# A minibinder for an Oenococcus oeni alcohol dehydrogenase domain protein

The target is an alcohol dehydrogenase catalytic domain-containing protein from Oenococcus oeni.

Target sequence: MKQVQVTAVGENSFVDVDQPQVGRQDVLIKIKANGICGSDTFYTSIGGIPPRQGHTPLGHEAAGIVADIGSDVDDVSIGDHVVINPMAAEDGIIGNGGVQGALSDYVNLINAKANRNFRIIPKNIPW

Starting binder sequence: HTVTVNVKQPSEHPRVREELRRIVARPELREAIVIINMPDQRLRIRVTRRPNGLVDYFLSGLPQ

A model of the two together, with the target as the first chain:
């Protein structure tokens, strides 16, 4: 899959990364819409944020479609439209120090719960 | 712990990352604030360390 990363001081680009492995309690989101924030531009201008060595995943405002769910997931269905809560991510805040950024094809929500890691939204809302 | 970084031009932006690196290198710091003064804006980064060692960043604007 493609993911936007800070690749050098003042530079970001799409990088090919492995698609996430979906665990038993995880929810995989296919990203359909992103908000761009001043933090993405600022992290790019300084060459990324620690502990990364210039490969900082970007993006934290995102919505998408549930593409896969773990076998233990019972509060969301494949095909549901969702907004991600990046602050709740167990692998670090998405796009703000975490191992994932929301400017990517997919985001895997580890140990995900509705109304904690994501909110289900009506399907008639345009992207 | 609070650090202020004055950045007069874009070539000085990497100094912010170096201050963040110094903070992250001190595992006893659970929380720190970096204030960034630039000619056209003033920014704040809150840096928090989780019990498991993961580091989260919160960037916000400040009044000049």
């Amino acid at each position: 899959m493609k993911q936007v990363q800070v690749t050098a001081v003042g530079e970001n680009s799409f990088v090919d990364v492995d698609q996430p492995q979906v665990g038993r309690q995880d929810v995989l989101i296919k990203i359909k819409a992103n908000g761009i924030c001043g933090s993405d531009t600022f992290y790019t201008s300084i060459g990324g944020i620690p502990p990364r060595q210039g490969h900082t995943p970007l993006g934290h405002e995102a919505a998408g479609i549930v593409a896969d769910i773990g076998s233990d997931v019972d509060d969301v269905s494949i095909g549901d439209h969702v907004v991600i809560n990046p602050m709740a991510a167990e692998d670090g805040i998405i796009g703000n120090g975490g191992v994932q950024g929301a400017l990517s094809d997919y985001v895997n929500l580890i140990n995900a719960k509705a109304n904690r890691n994501f909110r289900i939204i009506p399907k008639n809302i345009p992207w | 712990h609070t650090v202020t970084v004055n950045v007069k031009q874009p070539s000085e932006h990497p100094r912010v990352r170096e201050e963040l690196r110094r903070i992250v290198a001190r595992p006893e710091l659970r929380e720190a604030i970096v204030i960034i003064n630039m000619p056209d804006q003033r920014l704040r980064i809150r840096v928090t360390r989780r019990p498991n060692g993961l580091v989260d960043y919160f960037l916000s604007g400040l009044p000049q």

Every structure and binding outcome described here is a computational prediction, not a measurement.

## The binder's first helix and fourth strand

The first candidate, Val16Met + Tyr57His, is expected to reduce affinity sharply. In the starting binder, helix residue Val16 rests against the target's Phe42 and Ile46. Strand residue Tyr57 lies against the target's Ile49, Pro50, Asn96 and Gly97, hydrogen bonding to the Pro50 and Asn96 backbones. The variant cannot be placed reliably, so neither substitution can be singled out. The starting design remains the incumbent, the best so far.

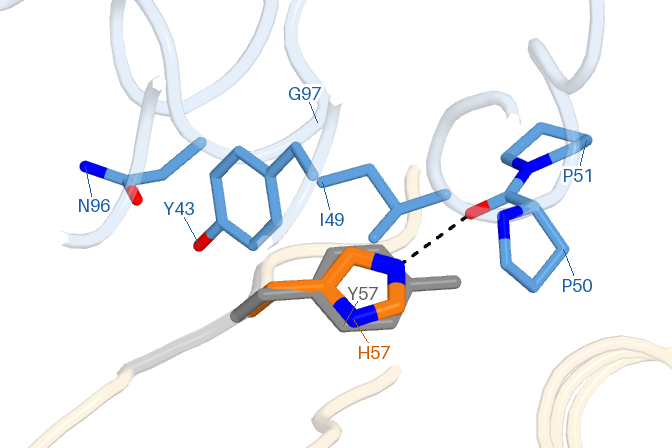
Tyr57His near target Ile49, Pro50 and Asn96, with the old side chain gray, the new one orange and target residues blue. Here and below, any dashes link polar atoms that lie close in one sampled model; the discussion ignores those that don't recur across predictions.

Arg17Gln + Val55Leu is expected to enhance affinity greatly. Binder Arg17 leans on the target's Ile46, Gly47 and Gln53, whereas glutamine hydrogen bonds to the backbone of target Ile46, Gly47 and Gly48. Its amide plausibly suits the backbone exposed where a helix ends. Binder Leu55 brushes more of the target than valine does, though only lightly, and may share the credit. Both substitutions enter the incumbent.

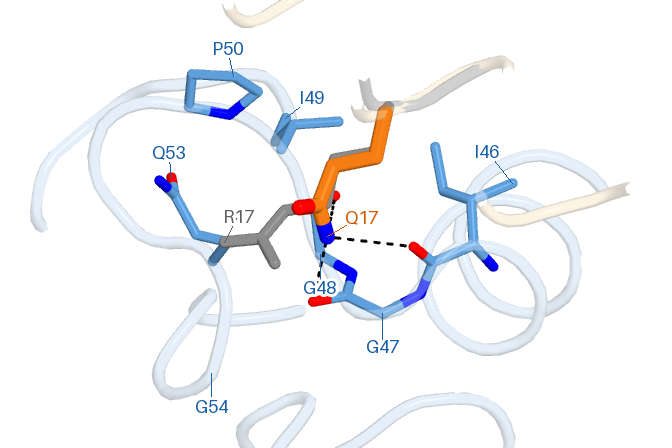
Arg17Gln beside target Ile46, Gly47, Gly48 and Gln53.

With Gln17Ala + Arg50Gly, expected affinity falls steeply. Alanine cannot make glutamine's side-chain hydrogen bonds, and glycine gives up those between binder Arg50, on the third strand, and the backbone of target Ala89 and Glu90. Binder Arg21 trades its contact with target Pro50 for a bond to Gln53, apparently too little to compensate.

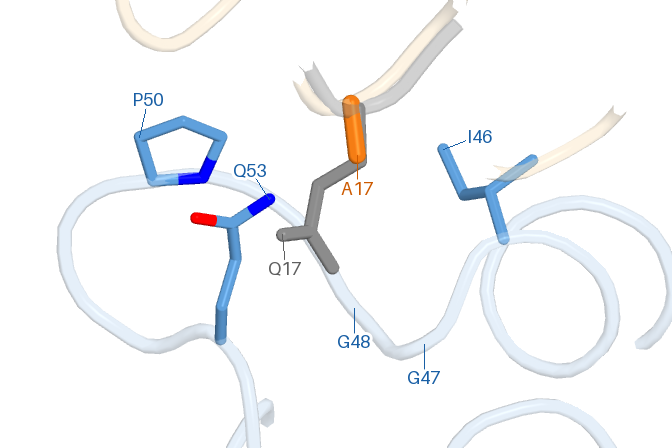
Gln17Ala beside target Ile46, Gly48 and Gln53.

## Around the target's Phe42 and Pro50

Leu20Gln + Leu59His is expected to reduce affinity severely. The incumbent's Leu20 meets target Pro50, and its Leu59 sits against target Ser39 and Phe42. Both substitutions bring polar groups to largely nonpolar contacts, a plausible cost, although the variant yields no dependable arrangement to inspect.

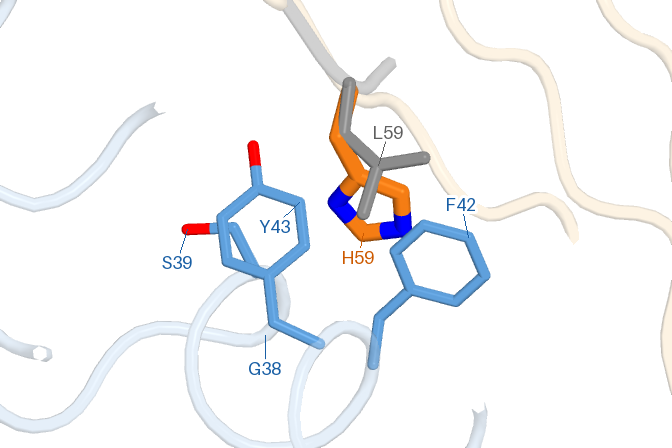
Leu59His among target Gly38, Ser39, Phe42 and Tyr43.

For Leu43Tyr + Leu55Lys, the expectation is a large reduction in affinity, with the binder's placement uncertain. Tyrosine may be too bulky where binder Leu43 meets target Phe42. Lysine also puts a charge where binder Leu55 skims the target's Pro50, Pro51 and Gly97, and either change could be responsible.

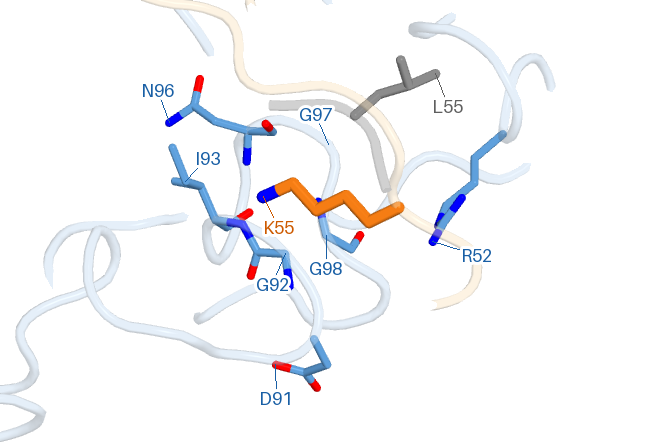
Leu55Lys, laid onto the incumbent's pose, near target Asp91, Asn96 and Gly97.

Gln17Phe + Tyr57Val is expected to reduce affinity greatly. Phenylalanine spreads over the target's loop around Gly48 but offers no side-chain hydrogen bonds. Valine keeps the main-chain bond to target Asn96 while losing Pro50 and Gly97, and binder Asp56 loses its bond to target Ile93. Broader packing in one place does not appear to repay these losses.

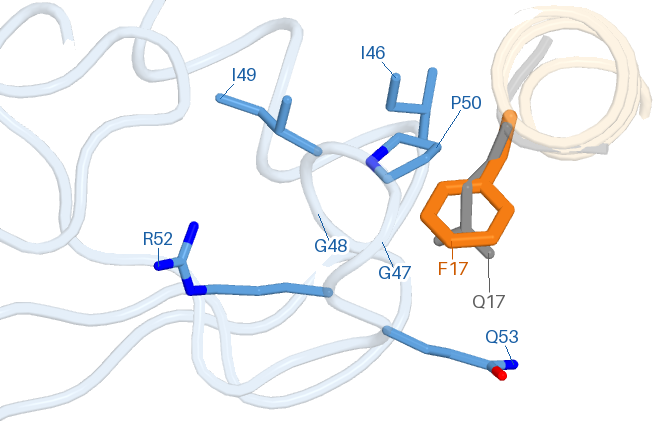
Gln17Phe beside target Ile46, Gly48, Pro50 and Arg52.

The candidate Gln17Arg + Tyr57Pro brings a steep drop in expected affinity. The restored arginine only grazes target Ile46 and Gly47, while proline holds on to target Ile49 and Asn96 but not Pro50. Proline lacks a backbone NH and may distort the strand. Binder His13, Arg21 and Leu54 also lose contacts, suggesting a wider disturbance.

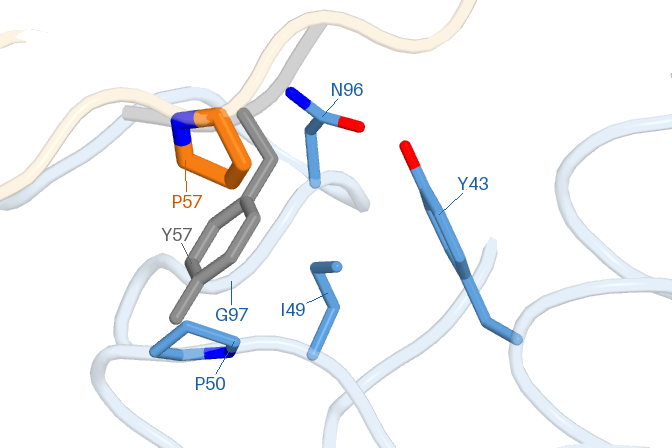
Tyr57Pro near target Ile49, Pro50 and Asn96.

## The target's helix at Phe42 and Ser45

His13Lys is expected to enhance affinity, and it joins the incumbent. Histidine, in the binder's first helix, hydrogen bonds to target Ser45 and touches both Ser45 and Ile46. Lysine keeps only the packing against Ser45. The gain belongs to this lone substitution, but the contacts do not explain it.

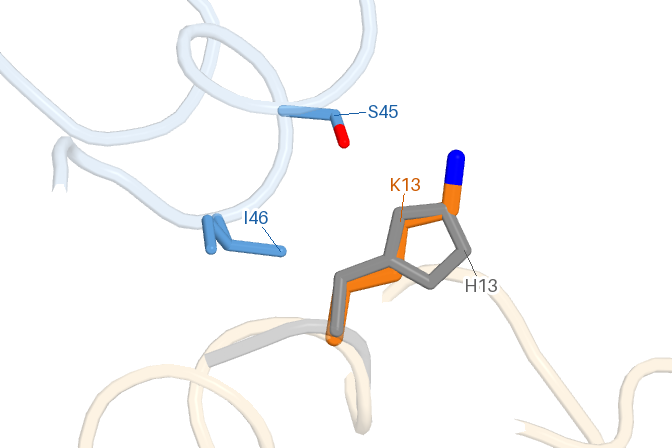
His13Lys next to target Ser45 and Ile46.

Leu43Pro + Ile45Val is expected to reduce affinity. Both positions lie on the binder's third strand and contact target Phe42. Valine preserves that contact and proline does not, while binder Leu62 picks up target Gly38 and Phe42. Proline's poor fit to a strand is a reasonable suspect, though it is not tested alone.

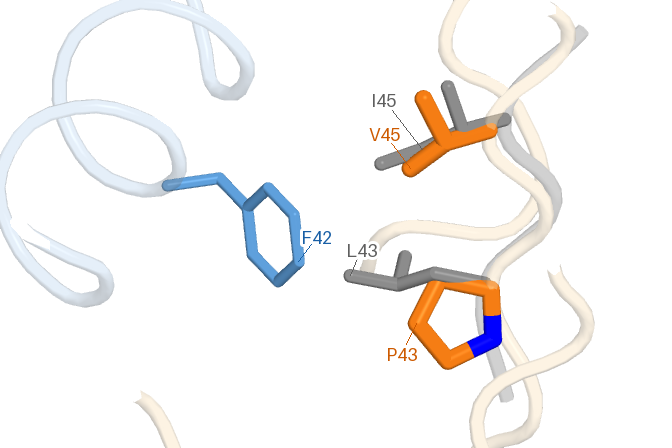
Leu43Pro + Ile45Val around target Phe42.

## The target's loops at Pro50 and Ala89 to Gly97

Arg21Ala + Arg50His is expected to reduce affinity by a wide margin. Alanine scarcely reaches target Pro50 and Gln53, where binder Arg21 had rested. Histidine, probably too short, loses arginine's bonds to the backbone of target Ala89 and Glu90. Binder Phe58 also leaves target Ile93.

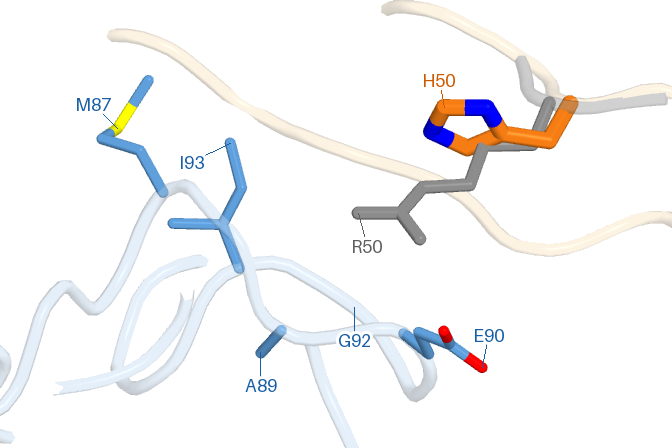
Binder substitution Arg50His near target Ala89, Glu90 and Gly92.

With Lys13Trp + Arg50Val, a large loss of affinity is expected, and no trustworthy complex emerges. Valine cannot reproduce arginine's side-chain bonds to the target's Ala89 and Glu90 backbone. Tryptophan meanwhile adds a bulky ring where binder Lys13 meets target Ser45, so the cause remains open.

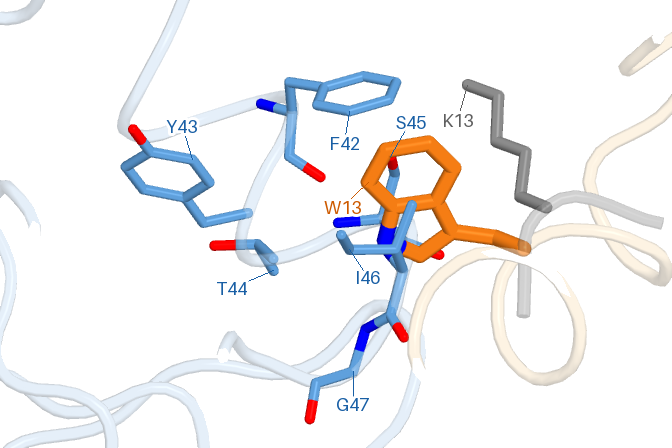
Lys13Trp, laid onto the incumbent's pose, near target Ser45 and Ile46.

Tyr57Thr is expected to reduce affinity sharply. Threonine retains target Ile49 but loses Pro50, Asn96 and Gly97, including the hydrogen bonds. Binder Val16, Gln17 and Asp56 lose contacts too, although Leu59 gains one with target Tyr43. This isolated substitution suggests that tyrosine, by bridging the target's loops, helps seat the rest of the binder.

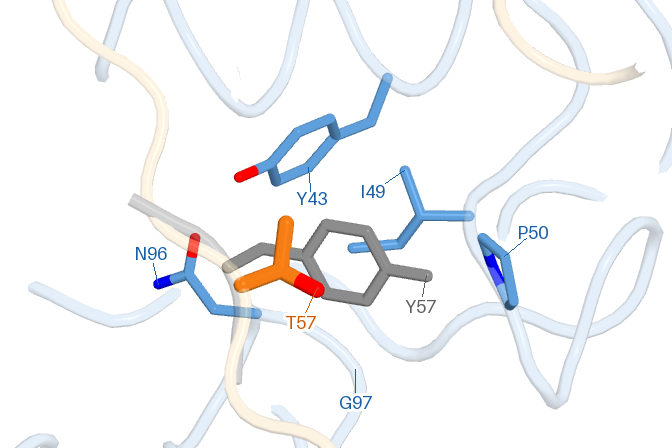
Tyr57Thr among target Ile49, Pro50, Asn96 and Gly97.

For Leu20Phe, expected affinity is much lower, and the binder finds no convincing position. Leucine at this helix site rests on target Pro50. Phenylalanine is also nonpolar, so hydrophobicity alone seems insufficient. Together with the earlier glutamine candidate, this suggests a need for leucine's particular size and branched aliphatic shape.

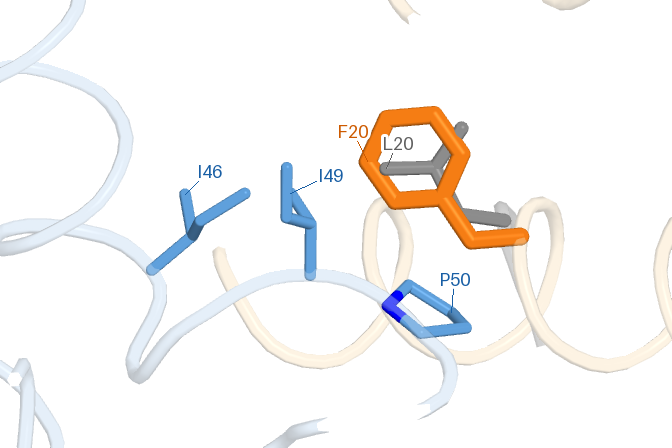
Leu20Phe beside target Ile46, Ile49 and Pro50.

Val24Ile + Arg50Val is expected to reduce affinity heavily, again leaving the bound arrangement unresolved. Isoleucine adds just one carbon where binder Val24 touches target Pro50, while valine removes the arginine that reaches target Ala89 and Glu90. Arg50Val is the more drastic change, but crowding by isoleucine cannot be excluded.

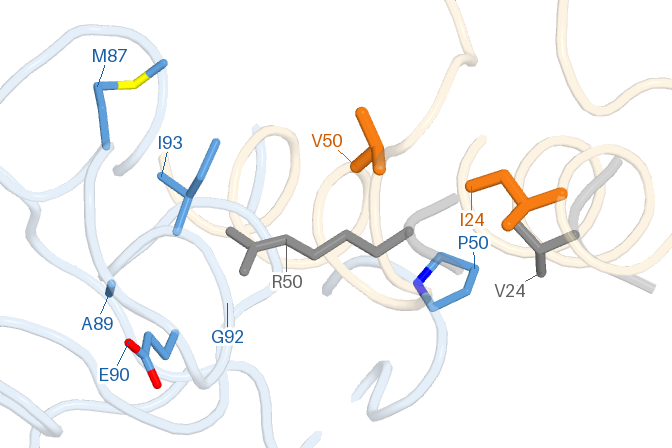
Val24Ile + Arg50Val, laid onto the incumbent's pose, with target Pro50, Ala89 and Glu90.

## Near the target's Tyr43 and Gln53

Tyr57Phe + Leu59Thr is expected to reduce affinity greatly. Phenylalanine preserves tyrosine's packing and its main-chain bond to target Asn96, but without the hydroxyl it loses the bond to the target's Pro50 backbone. Threonine gives up target Phe42 and hydrogen bonds to Tyr43, and binder Phe58 leaves target Ile93. The missing hydroxyl, the lost leucine packing or both could account for the drop.

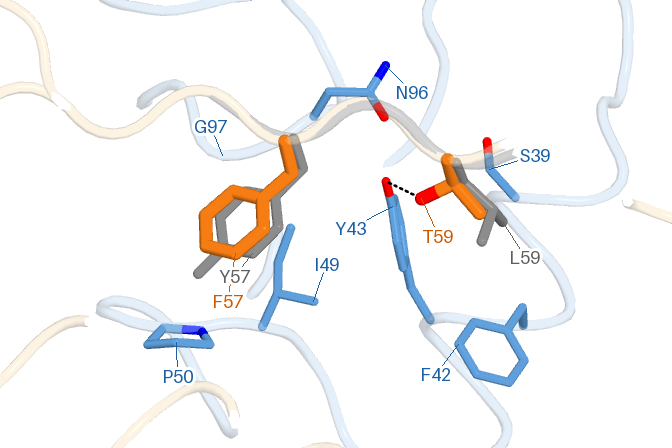
Tyr57Phe + Leu59Thr with target Phe42, Tyr43, Pro50 and Asn96.

Arg21Thr + Ile45Leu is expected to enhance affinity, and both substitutions are carried forward. Threonine exchanges arginine's packing against target Pro50 and Gln53 for a hydrogen bond to Gln53. Leucine leaves target Phe42 and only brushes Tyr43. The new bond may help, but the pair is never separated. Binder Phe58 loses target Ile93 here too, so that contact seems dispensable.

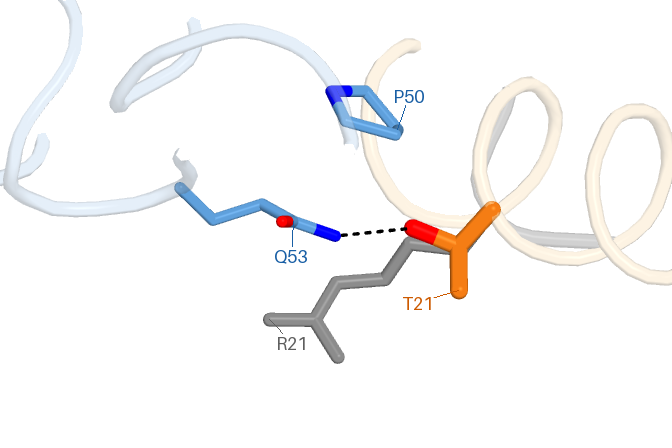
Arg21Thr beside target Pro50 and Gln53.

## Across the binder's strands and helix

With Ile36Met + Tyr57Ile, affinity is expected to fall far below the incumbent's. Flexible methionine replaces a branched second-strand residue that contacts target Phe42, and isoleucine lacks the ring and hydroxyl that tyrosine presents to target Pro50. The modelled complex is too uncertain to interpret, though the outcome agrees with the other replacements of binder Tyr57.

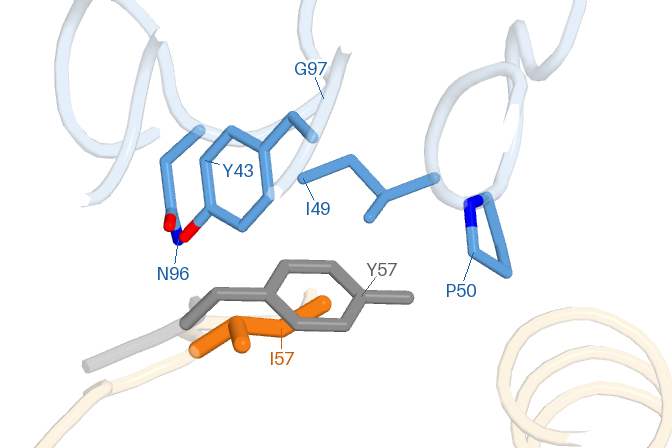
Tyr57Ile near target Ile49, Pro50 and Asn96.

Val24Tyr + Arg50Val is expected to reduce affinity severely, with no reliable placement of the binder. Tyrosine may crowd target Pro50, and valine cannot supply arginine's bonds to target Ala89 and Glu90. Every candidate lacking binder Arg50 fares poorly, which is suggestive, but each also carries another substitution.

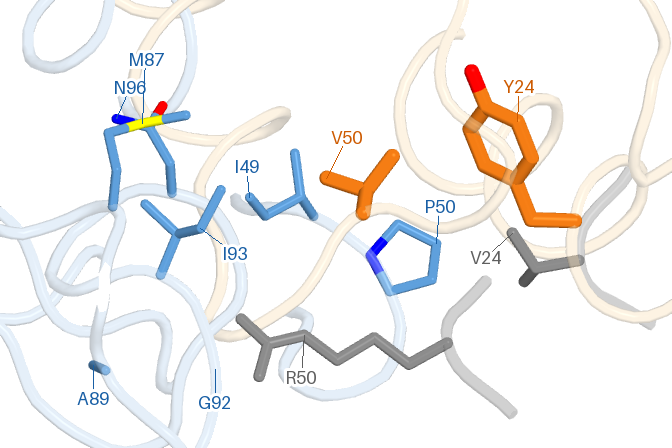
Val24Tyr + Arg50Val, laid onto the incumbent's pose, with target Pro50, Ala89 and Ile93.

For Gln17Glu + Asp56Asn, a steep reduction in affinity is expected. Asparagine keeps aspartate's packing and hydrogen bond with target Ile93. Glutamate bonds to target Gln53 but loses the backbone bonds to Ile46, Gly47 and Gly48. Unlike an amide, a carboxylate cannot donate to backbone carbonyls, which points toward binder position 17, although removing the charge at 56 may matter too.

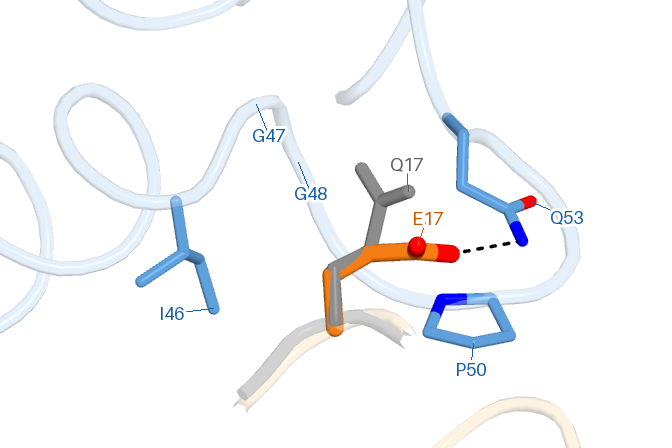
Gln17Glu beside target Ile46, Gly47, Gly48 and Gln53.

## The whole interface

The best design overall carries His13Lys + Arg17Gln + Arg21Thr + Ile45Leu + Val55Leu, which together are expected to enhance affinity greatly over the start.

Final binder sequence: HTVTVNVKQPSEKPRVQEELTRIVARPELREAIVIINMPDQRLRLRVTRRPNGLLDYFLSGLPQ

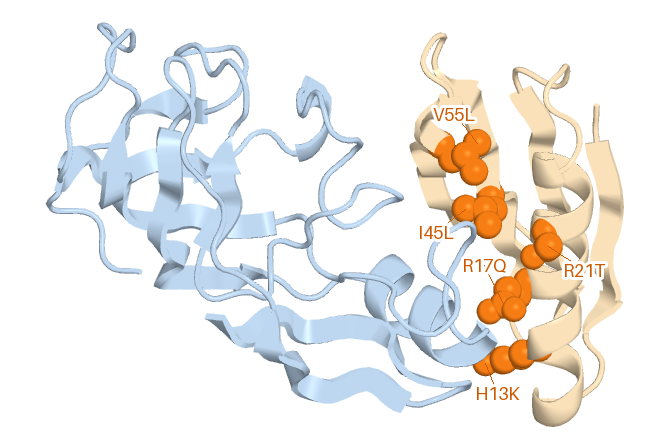
The final complex, with the target pale blue, the binder pale orange and side chains that differ from the start as orange spheres.

The predictions favor a binder that hydrogen bonds to this target's exposed backbone. Tyrosine at binder position 57 has the firmest support, linking the target's Pro50 and Asn96 loops. Paired substitutions also favor a glutamine amide at 17, for target Ile46 through Gly48, and a long arginine at 50, for target Ala89 and Glu90. Binder Asp56 adds a bond to the target's Ile93 backbone.

Around these bonds, the predictions favor aliphatic side chains of moderate size: binder Leu20 and Val24 against target Pro50, and binder Val16, Ile36, Leu43 and Leu59 around target Phe42. Lysine is preferred to histidine at binder position 13, while Thr21, Leu45 and Leu55 are supported only as members of pairs.

The predictions argue against shrinking binder Tyr57 or putting phenylalanine at 20. With less certainty about the individual cause, they also disfavor replacing binder Gln17 or Arg50, placing proline in the strands, and adding bulky or polar side chains at the nonpolar contacts.